# A nanobody against peptidyl-tRNA hydrolase

The starting nanobody lies along a helix of its target, peptidyl-tRNA hydrolase, with CDR3 reaching neighboring loops. All structures and binding effects here are model predictions, not experimental findings.

Target: MVLVARKDLKLSAGKLAVQCAHAATSCTLVATRNEKRLFERWKNNGARKICLQVDNLQSLQVIAGQAQSANLITHIVKDAGHTEIPPGTVTVLGIGPGPRRSIDAIVRELKPY

Starting nanobody: QVQLVESGGGLVQAGGSLRLSCAASGYTSSLRIMGWYRQAPGKERELVAGIIVSSGTTYYADSVKGRFTISRDNAKNTVYLQMNSLKPEDTAVYYCAASSSRTYRIDYWGQGTQVTVSS

Structure prediction before any mutation:
Amino acid sequence: MVLVARKDLKLSAGKLAVQCAHAATSCTLVATRNEKRLFERWKNNGARKICLQVDNLQSLQVIAGQAQSANLITHIVKDAGHTEIPPGTVTVLGIGPGPRRSIDAIVRELKPY
Amino acid sequence: QVQLVESGGGLVQAGGSLRLSCAASGYTSSLRIMGWYRQAPGKERELVAGIIVSSGTTYYADSVKGRFTISRDNAKNTVYLQMNSLKPEDTAVYYCAASSSRTYRIDYWGQGTQVTVSS
Repeated sequence: MVLVARKDLKLSAGKLAVQCAHAATSCTLVATRNEKRLFERWKNNGARKICLQVDNLQSLQVIAGQAQSANLITHIVKDAGHTEIPPGTVTVLGIGPGPRRSIDAIVRELKPY
Repeated sequence: QVQLVESGGGLVQAGGSLRLSCAASGYTSSLRIMGWYRQAPGKERELVAGIIVSSGTTYYADSVKGRFTISRDNAKNTVYLQMNSLKPEDTAVYYCAASSSRTYRIDYWGQGTQVTVSS
């Protein structure tokens, strides 16, 4: 599973953690319903996650579009607006769990957060 | 250096159609994606559609899926956006966009073309 966060928002560590948790939770729930064998394999191998960065919304949208085009599990997190940023702001994209080769083809050049 | 020139914007009634064109010139062999973004007043520039140059794979914003079609003429380095079933909320300045970045950061923007959809 990959979590893609916007670097331009300069989210605090706590806010980033919660936004990533939303993405991971939503992607995981979809996997339990639609990709049960893939989910079990991923869960049994430590439910591995990595947080990567993109510069801005436009770059995040390109990654999301490619992941959707590859039929990967995706979820776009929008902030509820209770704290640091305006309501409805896109913060994190979750991708997977999914085939490592398919995910890597999209995200391999992205830097860790 | 890449230059992007848009054309085809204008005023159209709701339910109508428009076709946008974007011609790329310069070092176009380095481009990895070409696409369209739009910006309504007071909003961030947002994705409309894109195409991956190497594979021809297309992708769309959810709000335009089934109504808009992106295509590319490989010989001319030109991308097109066919916009059907236009709605007033599609009113925006439409920008051609291109990236040569491995991380798909948008490196090149056109000047923008106004699309206005009247009810």

Numbering is sequential along each chain, and residues are the binder's unless marked as the target's. Framework residues Tyr37, Arg45, Leu47 and Trp109 hold target Gln58 and Gln61, while Glu44 forms a salt bridge with target Arg6. Ile33 (CDR1), Tyr59 (CDR2) and Tyr104 (CDR3) surround target Val62. Each design is compared with the baseline, the best so far, initially this one.

## The helix face at target Val62

What do p.Ile33Arg, p.Tyr59Arg and p.Arg105Lys do together?

Result: Predicted binding is greatly reduced, and no reliable pose emerges. Ile33 and Tyr59 cover target Val62, a nonpolar surface that probably suits charged replacements poorly.

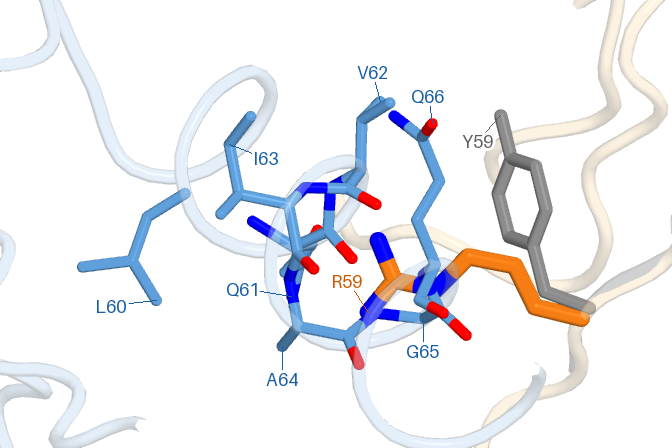
p.Tyr59Arg overlaid on the earlier pose near target Val62 and Gly65, with the old side chain gray, the new orange and target residues blue. These views use one predicted model apiece and draw its polar contacts as dashes; the discussion ignores those that don't recur across predictions.

How do p.Tyr59Phe, p.Arg102Lys and p.Ile106Leu fare?

Result: The combination is predicted to improve binding and becomes the baseline. Phe59 covers target Val62 and Gly65 without needing a hydroxyl. In CDR3, Leu106 packs against target Gln58, which isoleucine only grazes. This may outweigh losing position 102's salt bridge to target Glu109 and Ile33's packing.

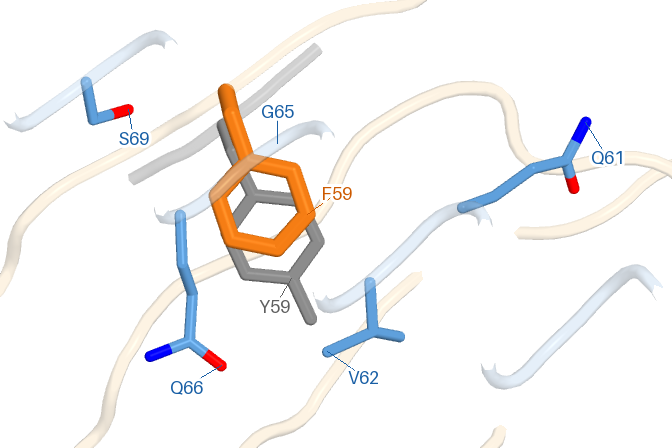
p.Tyr59Phe beside target Val62 and Gly65.

What follows from p.Thr58Ser, p.Phe59Leu and p.Tyr104Phe?

Result: This design is far inferior by the score and cannot be placed confidently. It removes the ring over target Gly65 and the hydroxyl at 104, where tyrosine hydrogen-bonds to target Gln66 and the target Ile106 backbone. Either loss could matter.

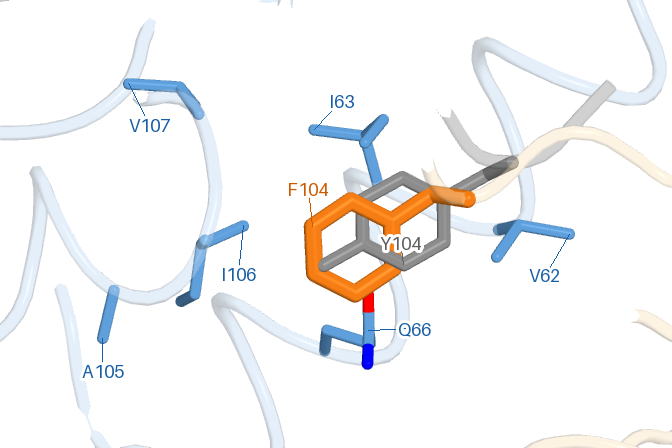
p.Tyr104Phe near target Val62, Ile63 and Gln66.

What about p.Phe59Leu, p.Thr103Ile and p.Tyr104Ser?

Result: The calculation strongly disfavors them. Ser104 keeps the backbone hydrogen bond to target Ser59 but no longer covers target Val62 and Ile63. Leu59 also leaves that valine, while positions 102 and 103 lose the target's Glu109 loop. Lost nonpolar packing is a likely cost.

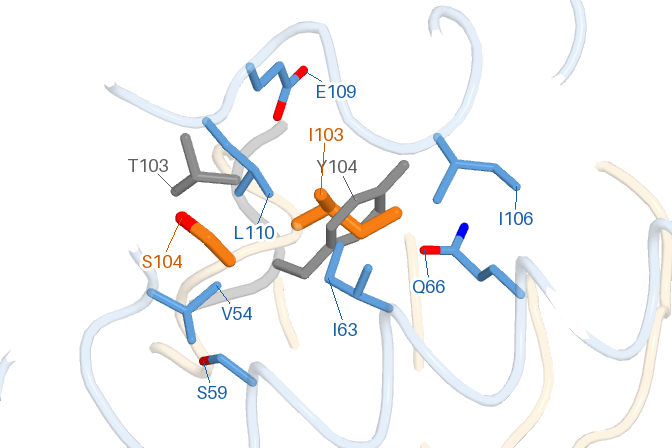
p.Tyr104Ser and p.Thr103Ile near target Ile63, Gln66 and Leu110.

How does the interface take p.Ile52Gly, p.Phe59Met and p.Tyr104Arg?

Result: They are predicted to impair binding severely, leaving the pose uncertain. Glycine removes the CDR2 side chain resting on target Gln66, and arginine brings charge to a position facing nonpolar target Val62 and Ile63.

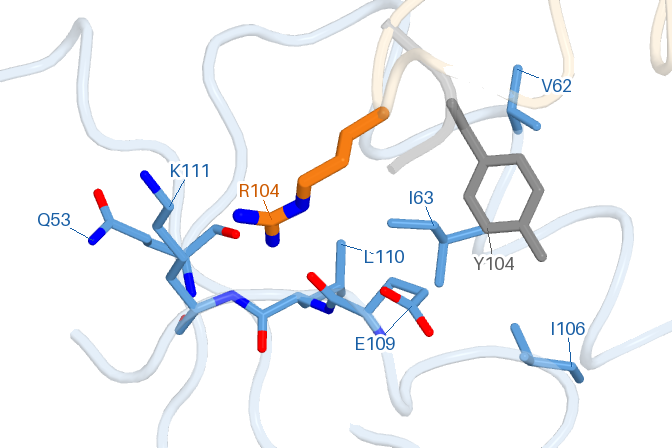
p.Tyr104Arg overlaid on the earlier pose near target Val62 and Ile63.

## CDR2 and CDR3 along the helix

What happens with p.Val53Thr, p.Phe59Tyr and p.Leu106Pro?

Result: Predicted binding falls sharply, with no dependable pose. Val53 has no steady target contact and Tyr59 fits the starting complex, so suspicion falls on proline, which replaces leucine against target Gln58 and constrains the backbone.

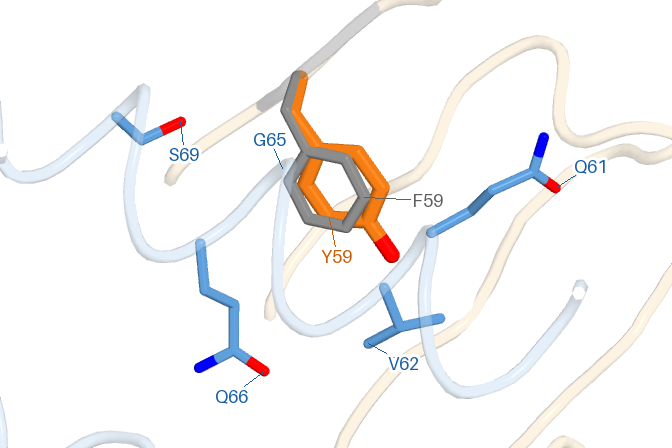
p.Phe59Tyr overlaid on the earlier pose near target Val62 and Gly65.

And with p.Arg32Tyr, p.Phe59Tyr and p.Leu106Gly?

Result: The set is predicted to be highly deleterious, and its placement is unresolved. Arg32, in CDR1, has no stable contact to lose, whereas Gly106 gives up the side chain against target Gln58 and may loosen CDR3.

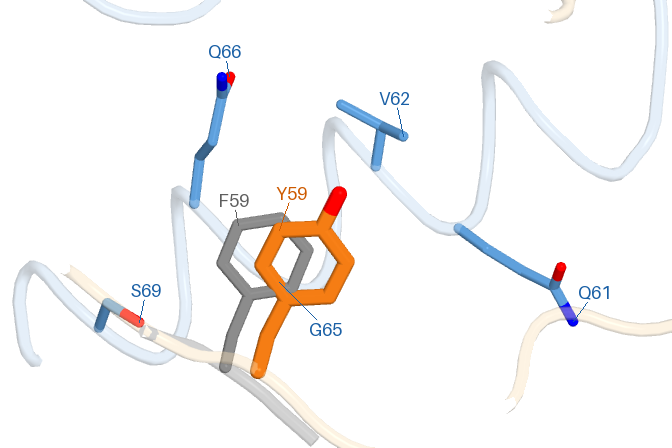
p.Phe59Tyr beside target Gln61, Val62 and Gly65.

Where do p.Thr58Ser, p.Phe59Tyr and p.Tyr104Asn lead?

Result: The design is inferior by the score. Asn104 still hydrogen-bonds to target Gln66 but loses target Ile63, suggesting that this bond cannot replace packing. Position 58 loses its backbone bond to target Ser69, and Tyr37 its bond to target Gln58.

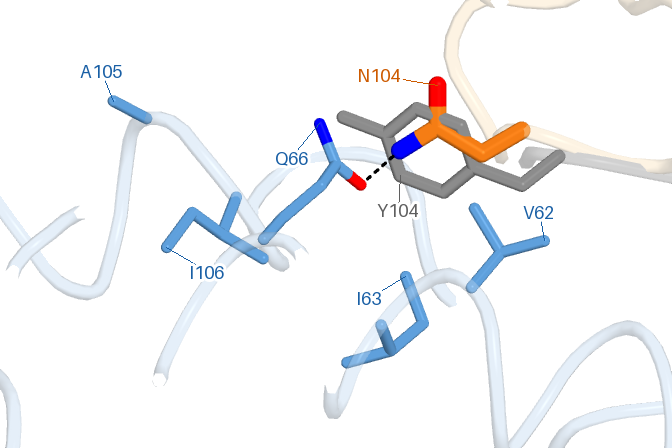
p.Tyr104Asn near target Val62, Ile63 and Gln66.

What is the effect of p.Phe59Tyr, p.Lys102Arg and p.Thr103Arg?

Result: Predicted binding is reduced. Arg103 gains a hydrogen bond to the target Glu109 backbone but approaches the like charge of target Lys111. Arg102 forms no salt bridge, and Tyr37 loses its hydrogen bond. These mixed changes identify no single cause.

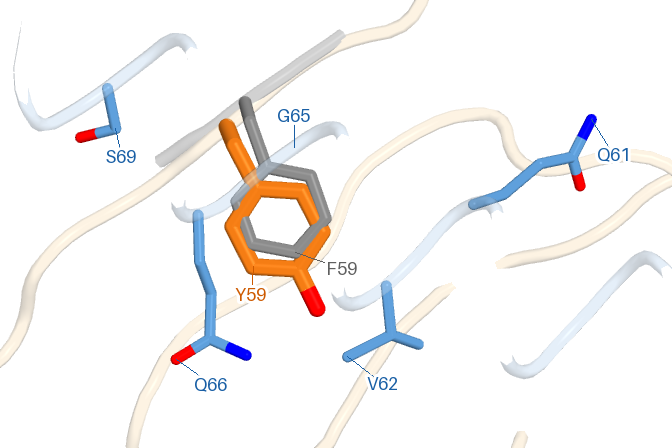
p.Phe59Tyr near target Val62, Gly65 and Gln66.

How do p.Ile52Phe, p.Phe59Ile and p.Leu106Gly compare?

Result: They are heavily disfavored by the calculation, which finds no convincing pose. Added bulk beside target Gln66, a lost ring over target Gly65 and a missing side chain at target Gln58 could each contribute.

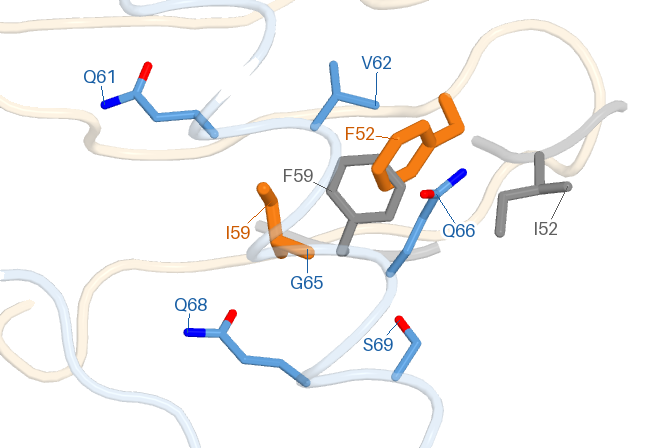
p.Phe59Ile and p.Ile52Phe near target Gly65 and Gln66.

## Around target Gln66

What comes of p.Ile33Phe, p.Phe59Leu and p.Tyr104Pro?

Result: The trio is predicted to impair binding. Phe33 gains packing on target Val62 as Leu59 loses it. Pro104 covers target Val62 and Ile63 but lacks tyrosine's side-chain hydrogen bonds. Covering that patch apparently does not suffice.

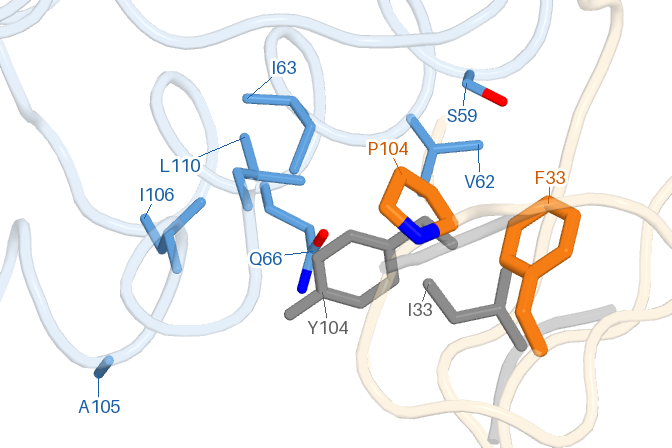
p.Tyr104Pro and p.Ile33Phe around target Val62 and Ile63.

What do p.Ile52Tyr, p.Lys102Arg and p.Leu106Glu bring?

Result: Predicted binding is much reduced, without a trustworthy pose. Glutamate puts charge where leucine packs against target Gln58, and tyrosine may crowd target Gln66.

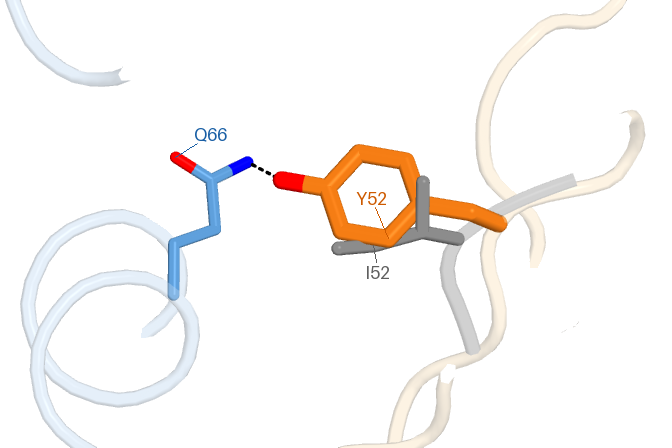
p.Ile52Tyr beside target Gln66.

How do p.Ile33Arg, p.Thr57Asp and p.Lys102Met perform?

Result: They are far inferior by the score, although Arg33 gains a hydrogen bond to target Gln66. Asp57, like threonine, only brushes target Ser69. Met102 still touches target Glu109 but lacks a complementary charge, and Tyr37's hydrogen bond disappears. The contacts explain little of so large a drop.

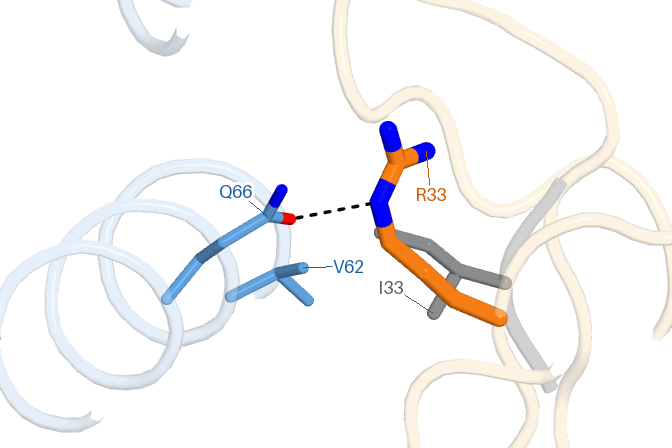
p.Ile33Arg near target Val62 and Gln66.

What about p.Phe59Arg, p.Thr103Asp and p.Tyr104Leu?

Result: These are predicted to be strongly deleterious, and no clear pose is found. Both aromatic rings on target Val62 are gone, and Asp103 may be repelled by target Glu109.

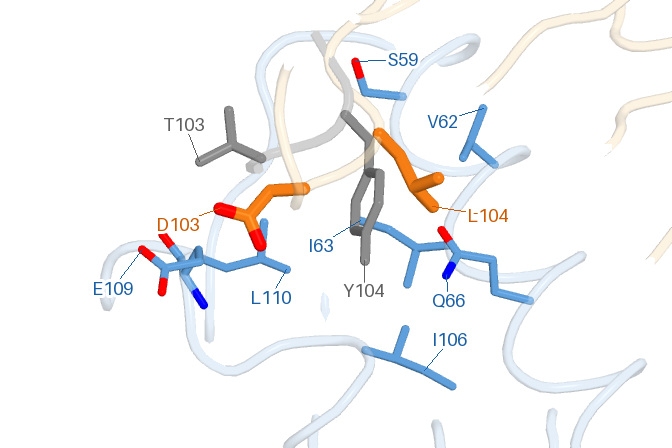
p.Tyr104Leu and p.Thr103Asp overlaid on the earlier pose near target Ile63 and Glu109.

What changes with p.Ile33Val, p.Ile52Arg and p.Phe59Trp?

Result: Predicted binding is essentially unchanged, so the baseline stays. Trp59 covers target Gly65 and Gln66, Val33 takes over packing on target Val62, and Arg52 trades packing for a hydrogen bond to target Gln66. Tyr37 loses its hydrogen bond. Gains and losses seem to cancel.

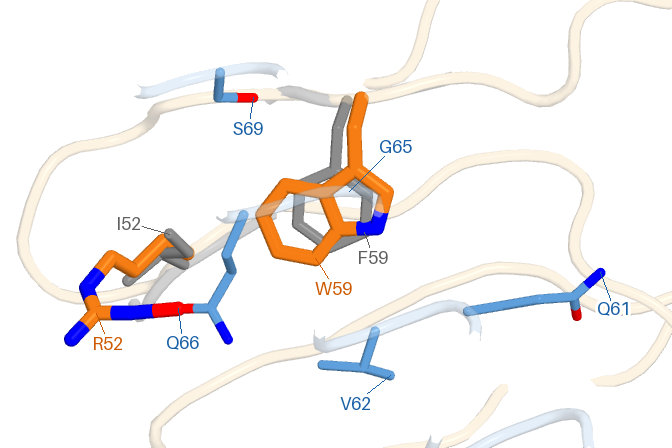
p.Phe59Trp and p.Ile52Arg near target Gly65 and Gln66.

## The helix and its flanking loops

How do p.Ile33Leu, p.Thr57Tyr and p.Leu106Gly fare?

Result: The calculation strongly disfavors this design and leaves its pose unsettled. Ile33 and Thr57 make only glancing contacts, so losing leucine at target Gln58 is a plausible cause, though tyrosine might also crowd target Ser69.

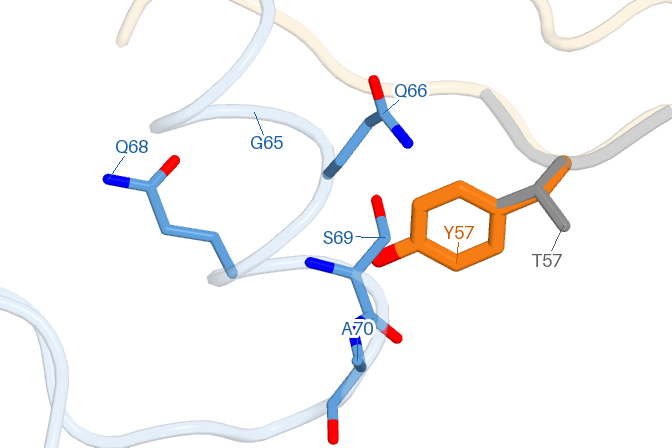
p.Thr57Tyr overlaid on the earlier pose near target Ser69.

What follows from p.Thr103Arg, p.Tyr104Phe and p.Arg105Lys?

Result: Predicted binding is improved, making this the baseline. Lys105 forms a salt bridge with target Asp55, which the baseline's arginine hardly reaches. Arg103 bonds to the target Glu109 backbone despite nearby target Lys111. Phe104 keeps its packing without the hydroxyl's bonds, and Ile33 regains target Val62. Each substitution also occurs in an earlier, inferior design, so context evidently matters.

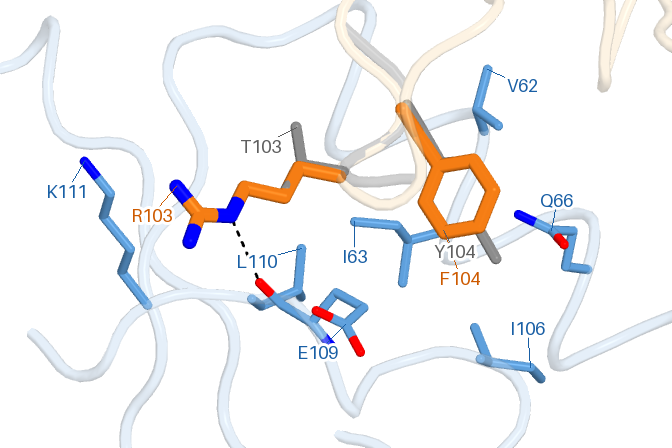
p.Tyr104Phe and p.Thr103Arg near target Ile63, Glu109 and Lys111.

What do p.Arg32Tyr, p.Ile33Ala and p.Phe104Ile do together?

Result: They are predicted to be beneficial and are carried forward. Tyr32 adds a hydrogen bond to target Gln66, while Ala33 withdraws from target Val62. Ile104 leaves that glutamine but packs against target Ser59, Val62 and Ile63. Thr58 regains its backbone bond to target Ser69, and Tyr37 loses its bond to target Gln58. The smaller side chains may make room for Tyr32.

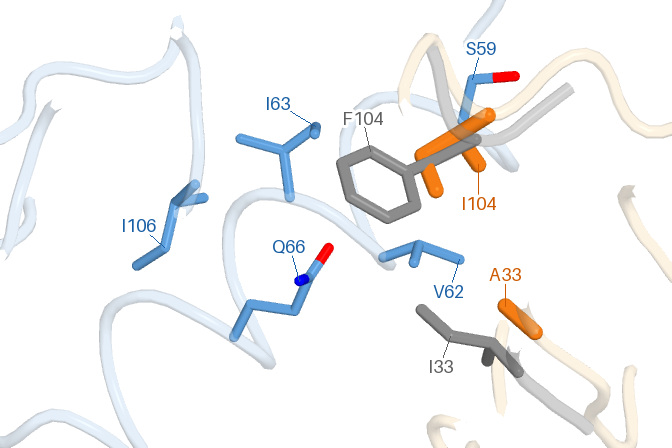
p.Phe104Ile and p.Ile33Ala near target Ser59, Val62 and Ile63.

## The assembled interface

This last design is the best overall, with a confident pose and predicted binding far better than the start.

Final nanobody: QVQLVESGGGLVQAGGSLRLSCAASGYTSSLYAMGWYRQAPGKERELVAGIIVSSGTTFYADSVKGRFTISRDNAKNTVYLQMNSLKPEDTAVYYCAASSSKRIKLDYWGQGTQVTVSS

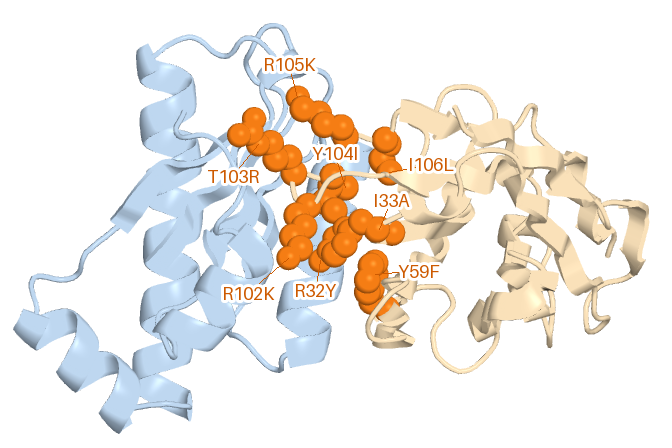
The final complex, with the target pale blue, the binder pale orange and side chains differing from the start as orange spheres.

The predictions favor nonpolar cover for the target's helix: phenylalanine at 59 over target Val62 and Gly65, isoleucine or phenylalanine at 104 against target Val62 and Ile63, and leucine at 106 on target Gln58. Around this core, they favor Tyr32 and Ile52 at target Gln66, Lys102 and Arg103 by target Glu109, and Lys105 opposite target Asp55. The framework keeps its hold on target Arg6, Gln58 and Gln61.

The calculation disfavors designs with a nonaromatic residue at 59, with serine, asparagine or arginine at 104, or with glycine, proline or glutamate at 106. Because substitutions always come in groups, these preferences are inferences, best applied as combinations.